Student: How does a nanobody grip a helical surface where greasy methionines and leucines sit among polar side chains? That is the problem posed by this HPt domain-containing protein from Oceanospirillaceae.

The target sequence is: MIDLDSLNMLKDIMEEEFQPLIELYIRDSDRRFPEMRQALQEGDCESVRMTVHSFKGASSNVCAVELAEQAYSVEKMAIAGDTAHLRGAIDELEQSYLRVRQQLNSLL

The starting nanobody is: EVQLVESGGGLVQAGGSLRLSCAASGSKHTILTMGWYRQAPGKQRVVVASINILNSITYSNSVKGRFTISRDNAKNTVYLQMNSLKPEDTAVYYCWLQNALFEDYWGQGTQVTVSS

Predicted complex (target, then binder):
């Protein structure tokens, strides 16, 4: 899920900033999935788009490139207003995120 | 306070080239990602290219093969080499960065105009 060599390089570059970065990523990401689901339930595809866009950027910053690519697919669905597929796509994205979350916690 | 200073925009004929640069100063936190967004009149601001601290690069599909992003970490400066410019590249180009707290900072924008 994560390129561990890249993540370890990031850890070395960031030194004491690494642990707060990972903790912030997890805290923000844990909030984003309920937010996307609530937005979708209200038919607010623009809020889904904004939330998943932020998640995509943050995931790239923690070396979760595949997760960020999956988030981009969800973002494109939200732009298109594809509500029929968005719920399932958000659920799959969260499953992938939880695997990444576990990997990140192992390095703290 | 974080300051982003852009340069290199202007007017160019279709098929021509421009090089944008943007220098960041005043950041108290590690700069994770730098990049460029653009906004054409009446449209949303959209990503053009980004480059992270490990030199991982992303381009929008509309600029792949024509634009090259690069970064000088010692100067906290990001560059965008724009080749084979088309009229649809006409926009205000914004420098952007994200730091280790996931805070976004934006430049003031520089106009790029590509005439046919």
């Amino acid at each position: 899920m994560i390129d561990l060599d890249s993540l370890n390089m990031l850890k070395d570059i960031m030194e004491e900033e690494f642990q707060p970065l990972i903790e912030l990523y997890i805290r923000d990401s844990d909030r984003r999935f309920p937010e996307m689901r609530q937005a979708l339930q209200e038919g607010d595809c623009e809020s889904v788009r904004m939330t998943v866009h932020s998640f995509k950027g943050a995931s790239s910053n923690v070396c979760a490139v595949e997760l960020a690519e999956q988030a981009y697919s969800v973002e494109k669905m939200a732009i298109a207003g594809d509500t029929a597929h968005l719920r399932g796509a958000i659920d799959e994205l969260e499953q992938s995120y939880l695997r990444v979350r576990q990997q990140l916690n192992s390095l703290l | 306070e974080v300051q982003l200073v852009e340069s290199g925009g202007g007017l160019v004929q279709a098929g021509g080239s421009l090089r944008l640069s943007c220098a960041a100063s005043g950041s108290k936190h590690t700069i994770l990602t730098m990049g460029w967004y653009r906004q054409a009149p009446g449209k949303q601001r959209v990503v053009v290219a980004s480059i992270n601290i490990l030199n991982s690069i992303t381009y929008s599909n509309s600029v792949k093969g024509r634009f090259t992003i690069s970064r000088d970490n010692a100067k906290n400066t990001v560059y965008l080499q724009m080749n084979s410019l088309k009229p649809e590249d006409t926009a205000v180009y914004y420098c952007w960065l994200q730091n280790a707290l996931f805070e976004d900072y934006w430049g003031q924008g520089t106009q790029v105009t590509v005439s046919s």

Tutor: It has to cover nonpolar patches without stranding polar groups. Every structure and outcome here is computed, so each verdict rests on a predicted interface and not on an experiment. Numbering runs sequentially along each chain, with no antibody scheme.

Student: The first step is Thr30Gly+Leu32Ala+Thr33Lys, in the binder's CDR1. What do those residues touch?

Tutor: Thr30 hydrogen-bonds to target Glu17 and rests on Met14, Leu32 meets target Met14 and Asn61, and Thr33 grazes Asn61. The variant underperforms badly in silico, with no reliable placement. Lost packing or the added charge could be responsible.

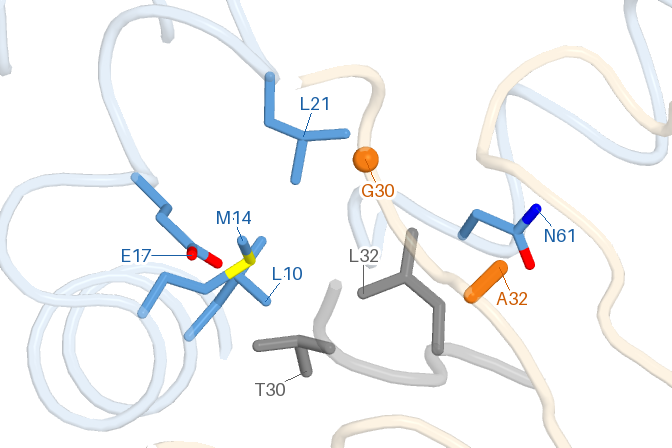
Leu32Ala and Thr30Gly, with old side chains gray, new ones orange, and target residues including Met14, Glu17 and Asn61 blue. Here and below, any dashes link polar atoms that lie close in one sampled model; the text follows the consensus of the predictions, so the two can differ.

Student: What about Asn52Ser, in CDR2?

Tutor: Asn52 has no stable contact with the target. The swap comes out ahead in the prediction and joins the parent sequence, the best design so far. Serine has no stable contact either, so the contacts don't explain the gain.

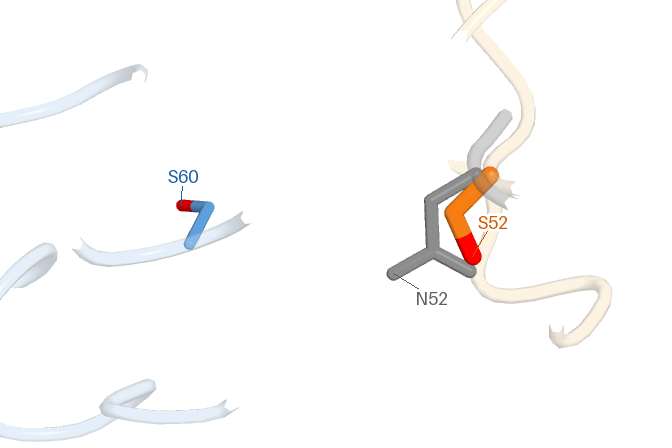
Asn52Ser beside target Ser60.

Student: In CDR3, Gln98 hydrogen-bonds to target Asn61. How does Gln98Tyr fare?

Tutor: The modelled interaction gets stronger, and tyrosine is kept. It lies against Asn61, while binder Leu54 gains target Leu10 and binder Leu32 loses target Leu21. A flat ring may cover this spot better than a flexible amide.

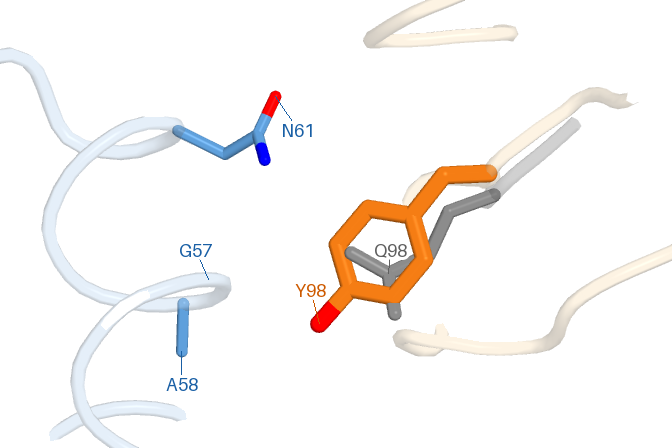
Gln98Tyr with target Gly57, Ala58 and Asn61.

Student: Leu54 in CDR2 now touches target Ser6, Met9 and Leu10. What does Leu54Gln do?

Tutor: It falls far behind in the prediction. Glutamine still touches Met9 and Leu10 and hydrogen-bonds to the Ser6 backbone. In this parent sequence, that bond may not repay the cost of drawing an amide out of water.

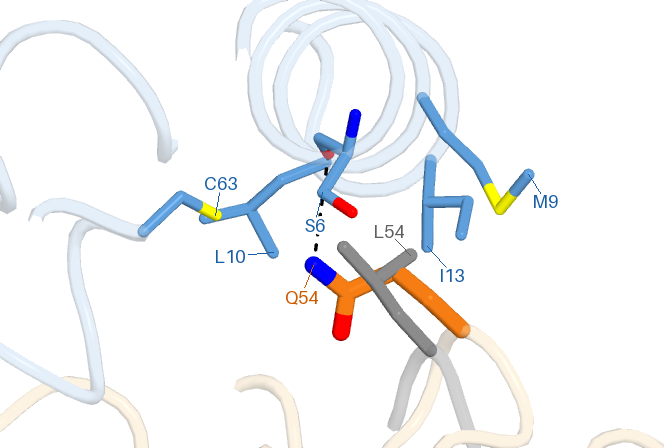
Leu54Gln near target Ser6, Met9 and Leu10.

Student: And Tyr98Trp, replacing the ring that lies on target Asn61?

Tutor: The modelled interaction gets much weaker, although tryptophan reaches target Gly57, Ala58 and Asn61, and binder Leu32 regains target Leu21. Perhaps the larger ring fits awkwardly so close to the helix. Touching more residues need not mean fitting better.

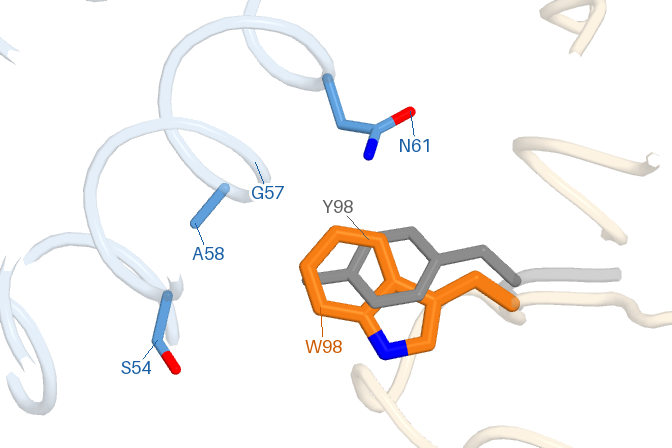
Tyr98Trp with target Ser54, Gly57, Ala58 and Asn61.

Student: Phe102 in CDR3 sits among target Leu21, Leu24, Tyr25 and Ala58. What happens with Phe102Ile?

Tutor: It underperforms in silico by a wide margin. Of those partners, isoleucine keeps only Leu24, and binder Leu54 loses target Leu10 as Leu32 picks up target Leu21. Being hydrophobic seems insufficient here without the ring's reach and breadth.

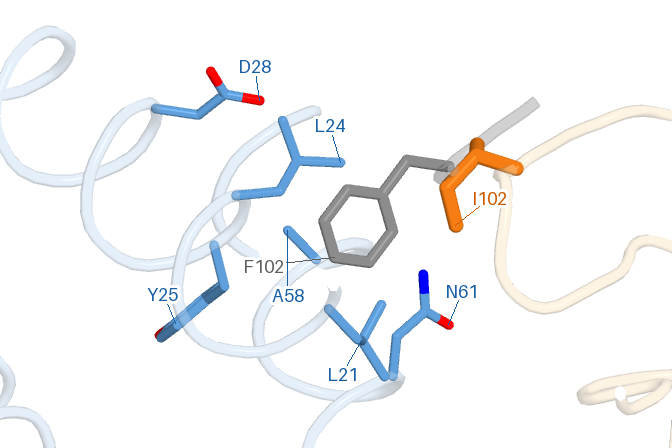
Phe102Ile among target Leu21, Leu24, Tyr25 and Ala58.

Student: How about Leu32Phe+Ile53Phe+Tyr98Trp?

Tutor: Leu32 contacts target Met14 and Asn61, Ile53 in CDR2 contacts target Ile13, and Tyr98 also meets Asn61. The combination comes out far behind, and the prediction finds no convincing arrangement. Crowding is plausible, but tryptophan already does poorly alone, so neither phenylalanine can be judged.

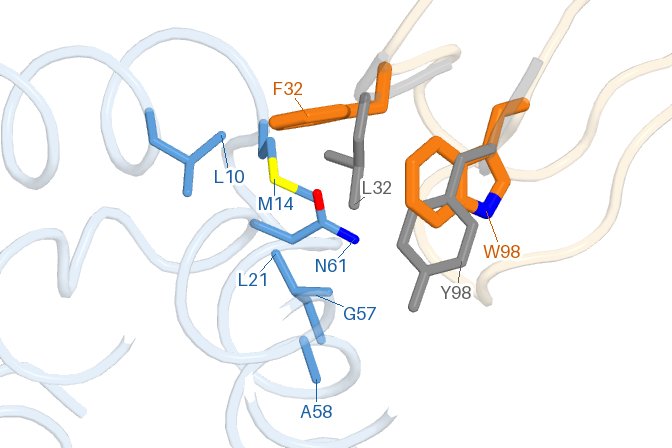
Tyr98Trp and Leu32Phe near target Met14, Leu21 and Asn61.

Student: Binder Thr30 rests on target Met14 and hydrogen-bonds to Glu17 through backbone and side chain. What of Thr30Tyr?

Tutor: The modelled interaction weakens sharply. Tyrosine leans on Met14 and Glu17 and bonds to the backbone of target Ile13, while the Glu17 bonds vanish. The ring may be too bulky for the loop to sit as before.

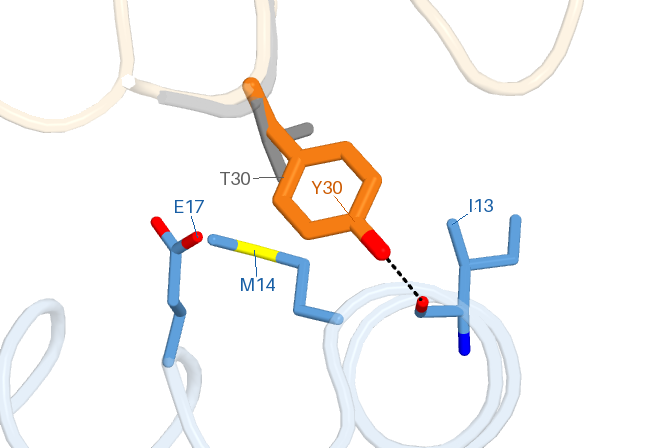
Thr30Tyr with target Ile13, Met14 and Glu17.

Student: What does Ile57Ala do, at a CDR2 position without lasting target contact?

Tutor: It underperforms in silico, so the parent sequence stands. Alanine has no lasting contact either, but binder Leu54 loses target Leu10 and binder Leu32 gains target Leu21. That suggests an indirect effect on how the loops settle.

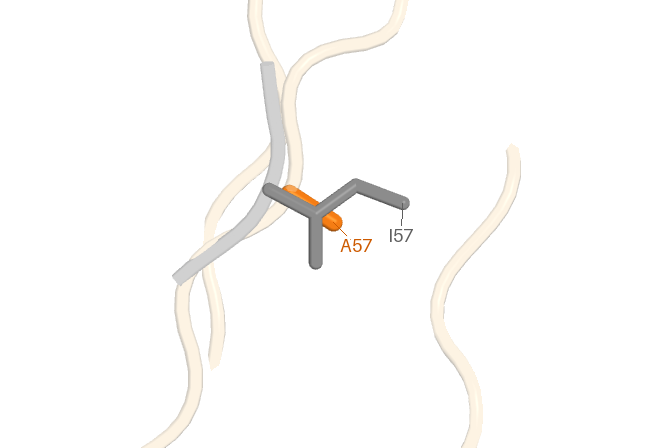
Ile57Ala, with no target residue close enough to draw.

Student: Glu103 in CDR3 also lacks a regular partner on the target. How does Glu103Arg do?

Tutor: It outperforms the parent sequence in silico and is carried forward. Arginine finds no regular partner, so contacts offer no explanation. Since the target is acidic overall, the charge reversal might help at long range.

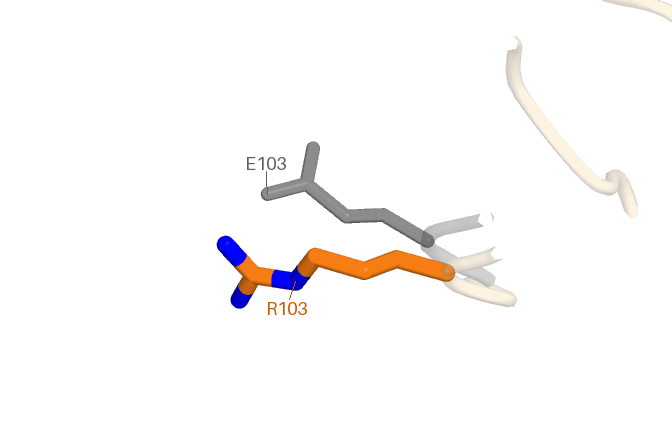
Glu103Arg, with no target residue within drawing range.

Student: And Leu101Val, where CDR3 touches target Leu24?

Tutor: The prediction is essentially level, and leucine stays. Valine also reaches Leu24, so a shorter nonpolar side chain apparently suffices.

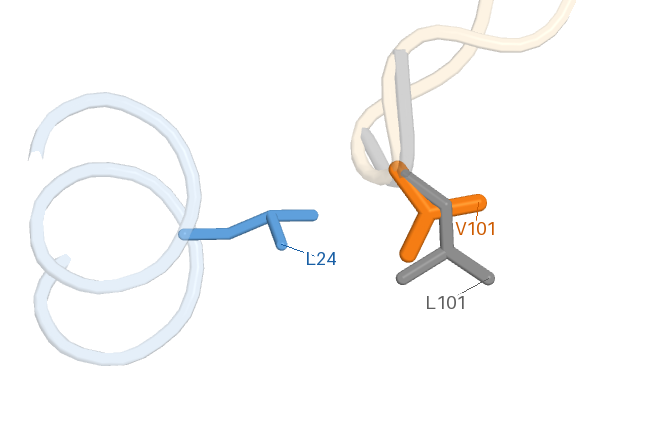
Leu101Val beside target Leu24.

Student: The next step is Leu54Gln+Ile57Ala+Ala100Ser. What happens?

Tutor: Leu54 lies against target Ser6, Met9 and Leu10, Ile57 has no stable partner, and Ala100 in CDR3 skims target Met14, Glu17, Leu21 and Leu24. The trio comes out ahead in the prediction, and all three swaps enter the parent sequence. Gln54 keeps Met9 and Leu10 and bonds to both the backbone and side chain of Ser6. Ser100 only brushes the target, and binder Thr30 loses its backbone bond to Glu17.

Student: But two of those swaps underperform alone. Does serine deserve the credit?

Tutor: Nothing isolates it, and Arg103 is also new since those steps. The added Ser6 bond may help glutamine pay its way, but the safer inference is that a swap's effect depends on the sequence around it.

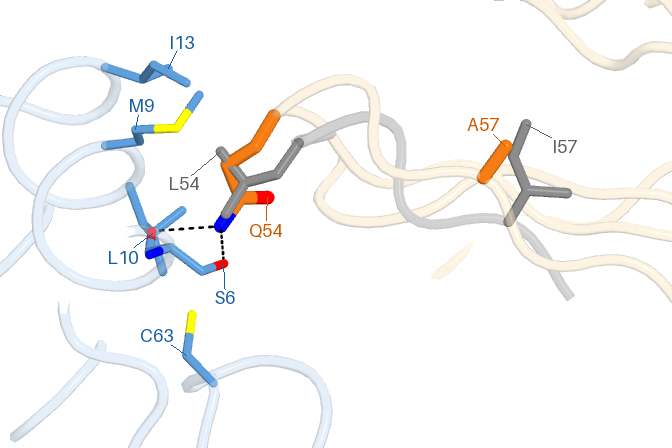
Leu54Gln and Ile57Ala, with target Ser6, Met9 and Leu10.

Student: What about Leu32Arg+Tyr98Asn+Phe102Leu?

Tutor: Leu32 meets target Met14 and Asn61. Tyr98 now covers target Gly57 and Asn61 and bonds to the Ala58 backbone, while Phe102 spans target Leu21, Leu24, Tyr25, Ala58 and Val62. The modelled interaction gets far weaker, leaving no trustworthy docking geometry. Removing both rings and putting a charge by Met14 could each contribute.

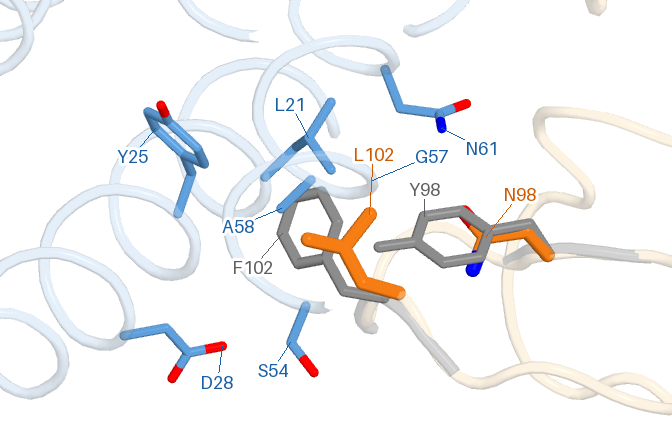
Phe102Leu and Tyr98Asn, laid onto the earlier design's pose, near target Leu21, Tyr25, Ala58 and Asn61.

Student: And Leu32Tyr alone, at that same contact with target Met14 and Asn61?

Tutor: It underperforms heavily in silico and cannot be placed with confidence. This isolates position 32, where the space probably suits leucine's shape better than a long ring with a polar tip.

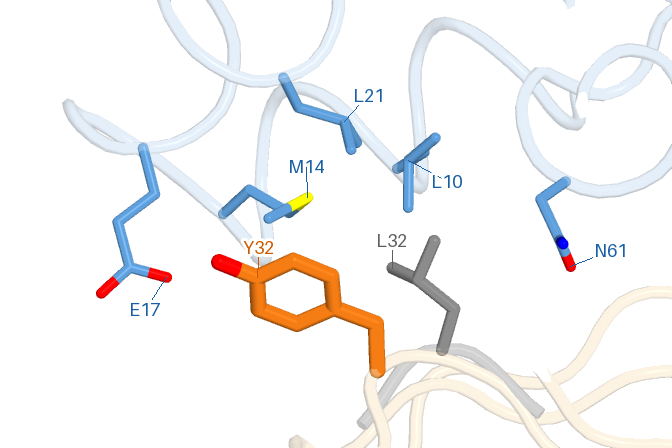
Leu32Tyr near target Met14, Leu21 and Asn61.

Student: In this parent sequence, Thr30 just rests on target Met14. What does Thr30Val change?

Tutor: The modelled interaction is about the same, so threonine remains. Valine has a similar shape and keeps the Met14 contact. Set beside the tyrosine result, this suggests that compact size matters more here than the hydroxyl.

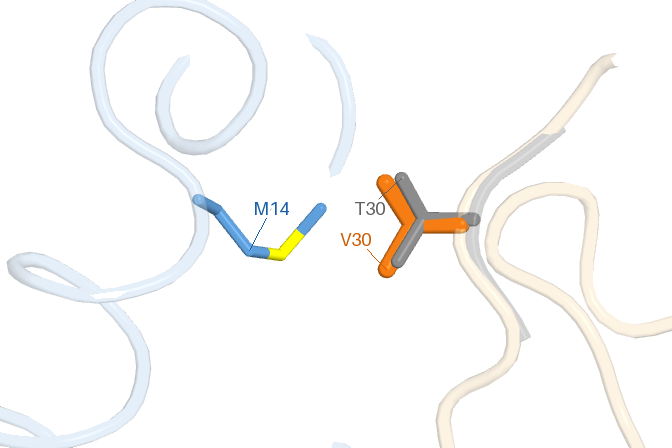
Thr30Val beside target Met14.

Student: How does Leu32Ile+Ser100Trp+Leu101Val turn out?

Tutor: Leu32 sits against target Met14 and Asn61, Ser100 grazes target Met14, Leu21 and Leu24, and Leu101 touches Leu24. The variant lands far behind in the prediction, without a dependable pose. Valine alone is neutral in an earlier parent sequence, so I suspect tryptophan's bulk or isoleucine's branching, though this step cannot separate them.

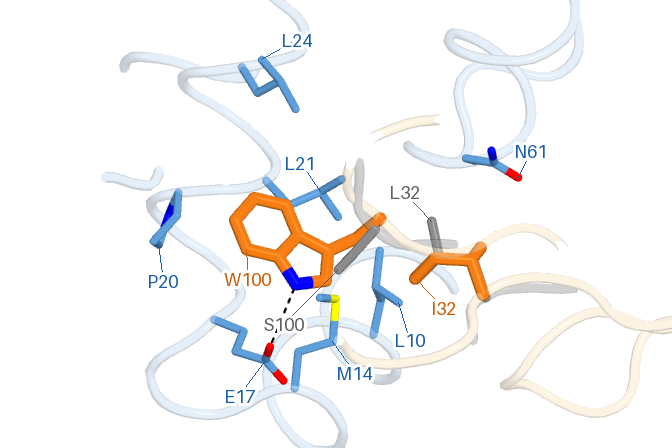
Ser100Trp and Leu32Ile near target Met14, Leu21, Leu24 and Asn61.

Student: Which design is best overall?

Tutor: The one carrying Asn52Ser+Leu54Gln+Ile57Ala+Gln98Tyr+Ala100Ser+Glu103Arg. It far outperforms the start in silico, with a confidently predicted interface.

Its sequence is: EVQLVESGGGLVQAGGSLRLSCAASGSKHTILTMGWYRQAPGKQRVVVASISIQNSATYSNSVKGRFTISRDNAKNTVYLQMNSLKPEDTAVYYCWLYNSLFRDYWGQGTQVTVSS

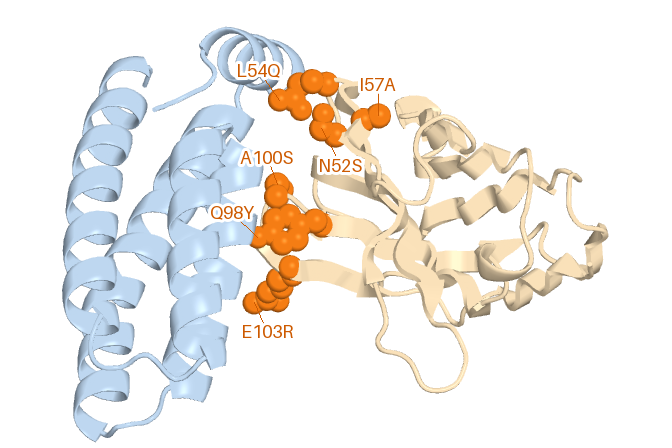
The whole final complex, with the target pale blue, the binder pale orange, and side chains that differ from the start as orange spheres.

Student: So what does this target want from a binder?

Tutor: The predictions favor two rings in CDR3: Phe102 in the target's nonpolar patch around Leu21, Leu24 and Tyr25, and Tyr98 over target Gly57 and Asn61, bonded to the Ala58 backbone. Beside them, leucine or valine at binder position 101 covers Leu24. In CDR1, they favor Leu32 against target Met14 and Asn61 and a compact threonine or valine at 30, with Thr33 hydrogen-bonding to Asn61.

In CDR2, Ile53 covers target Ile13 and Gln54 bonds to target Ser6, though glutamine is favored only in the design that also has Ala57, Ser100 and Arg103. Binder Ser52 and Arg103 help in the prediction without stable contacts.

The predictions argue against tyrosine at binder positions 30 or 32, tryptophan at 98 and isoleucine at 102. Every variant that replaces Leu32 falls far behind, although most carry other swaps too. At this site, matching shape appears to count for more than adding bulk.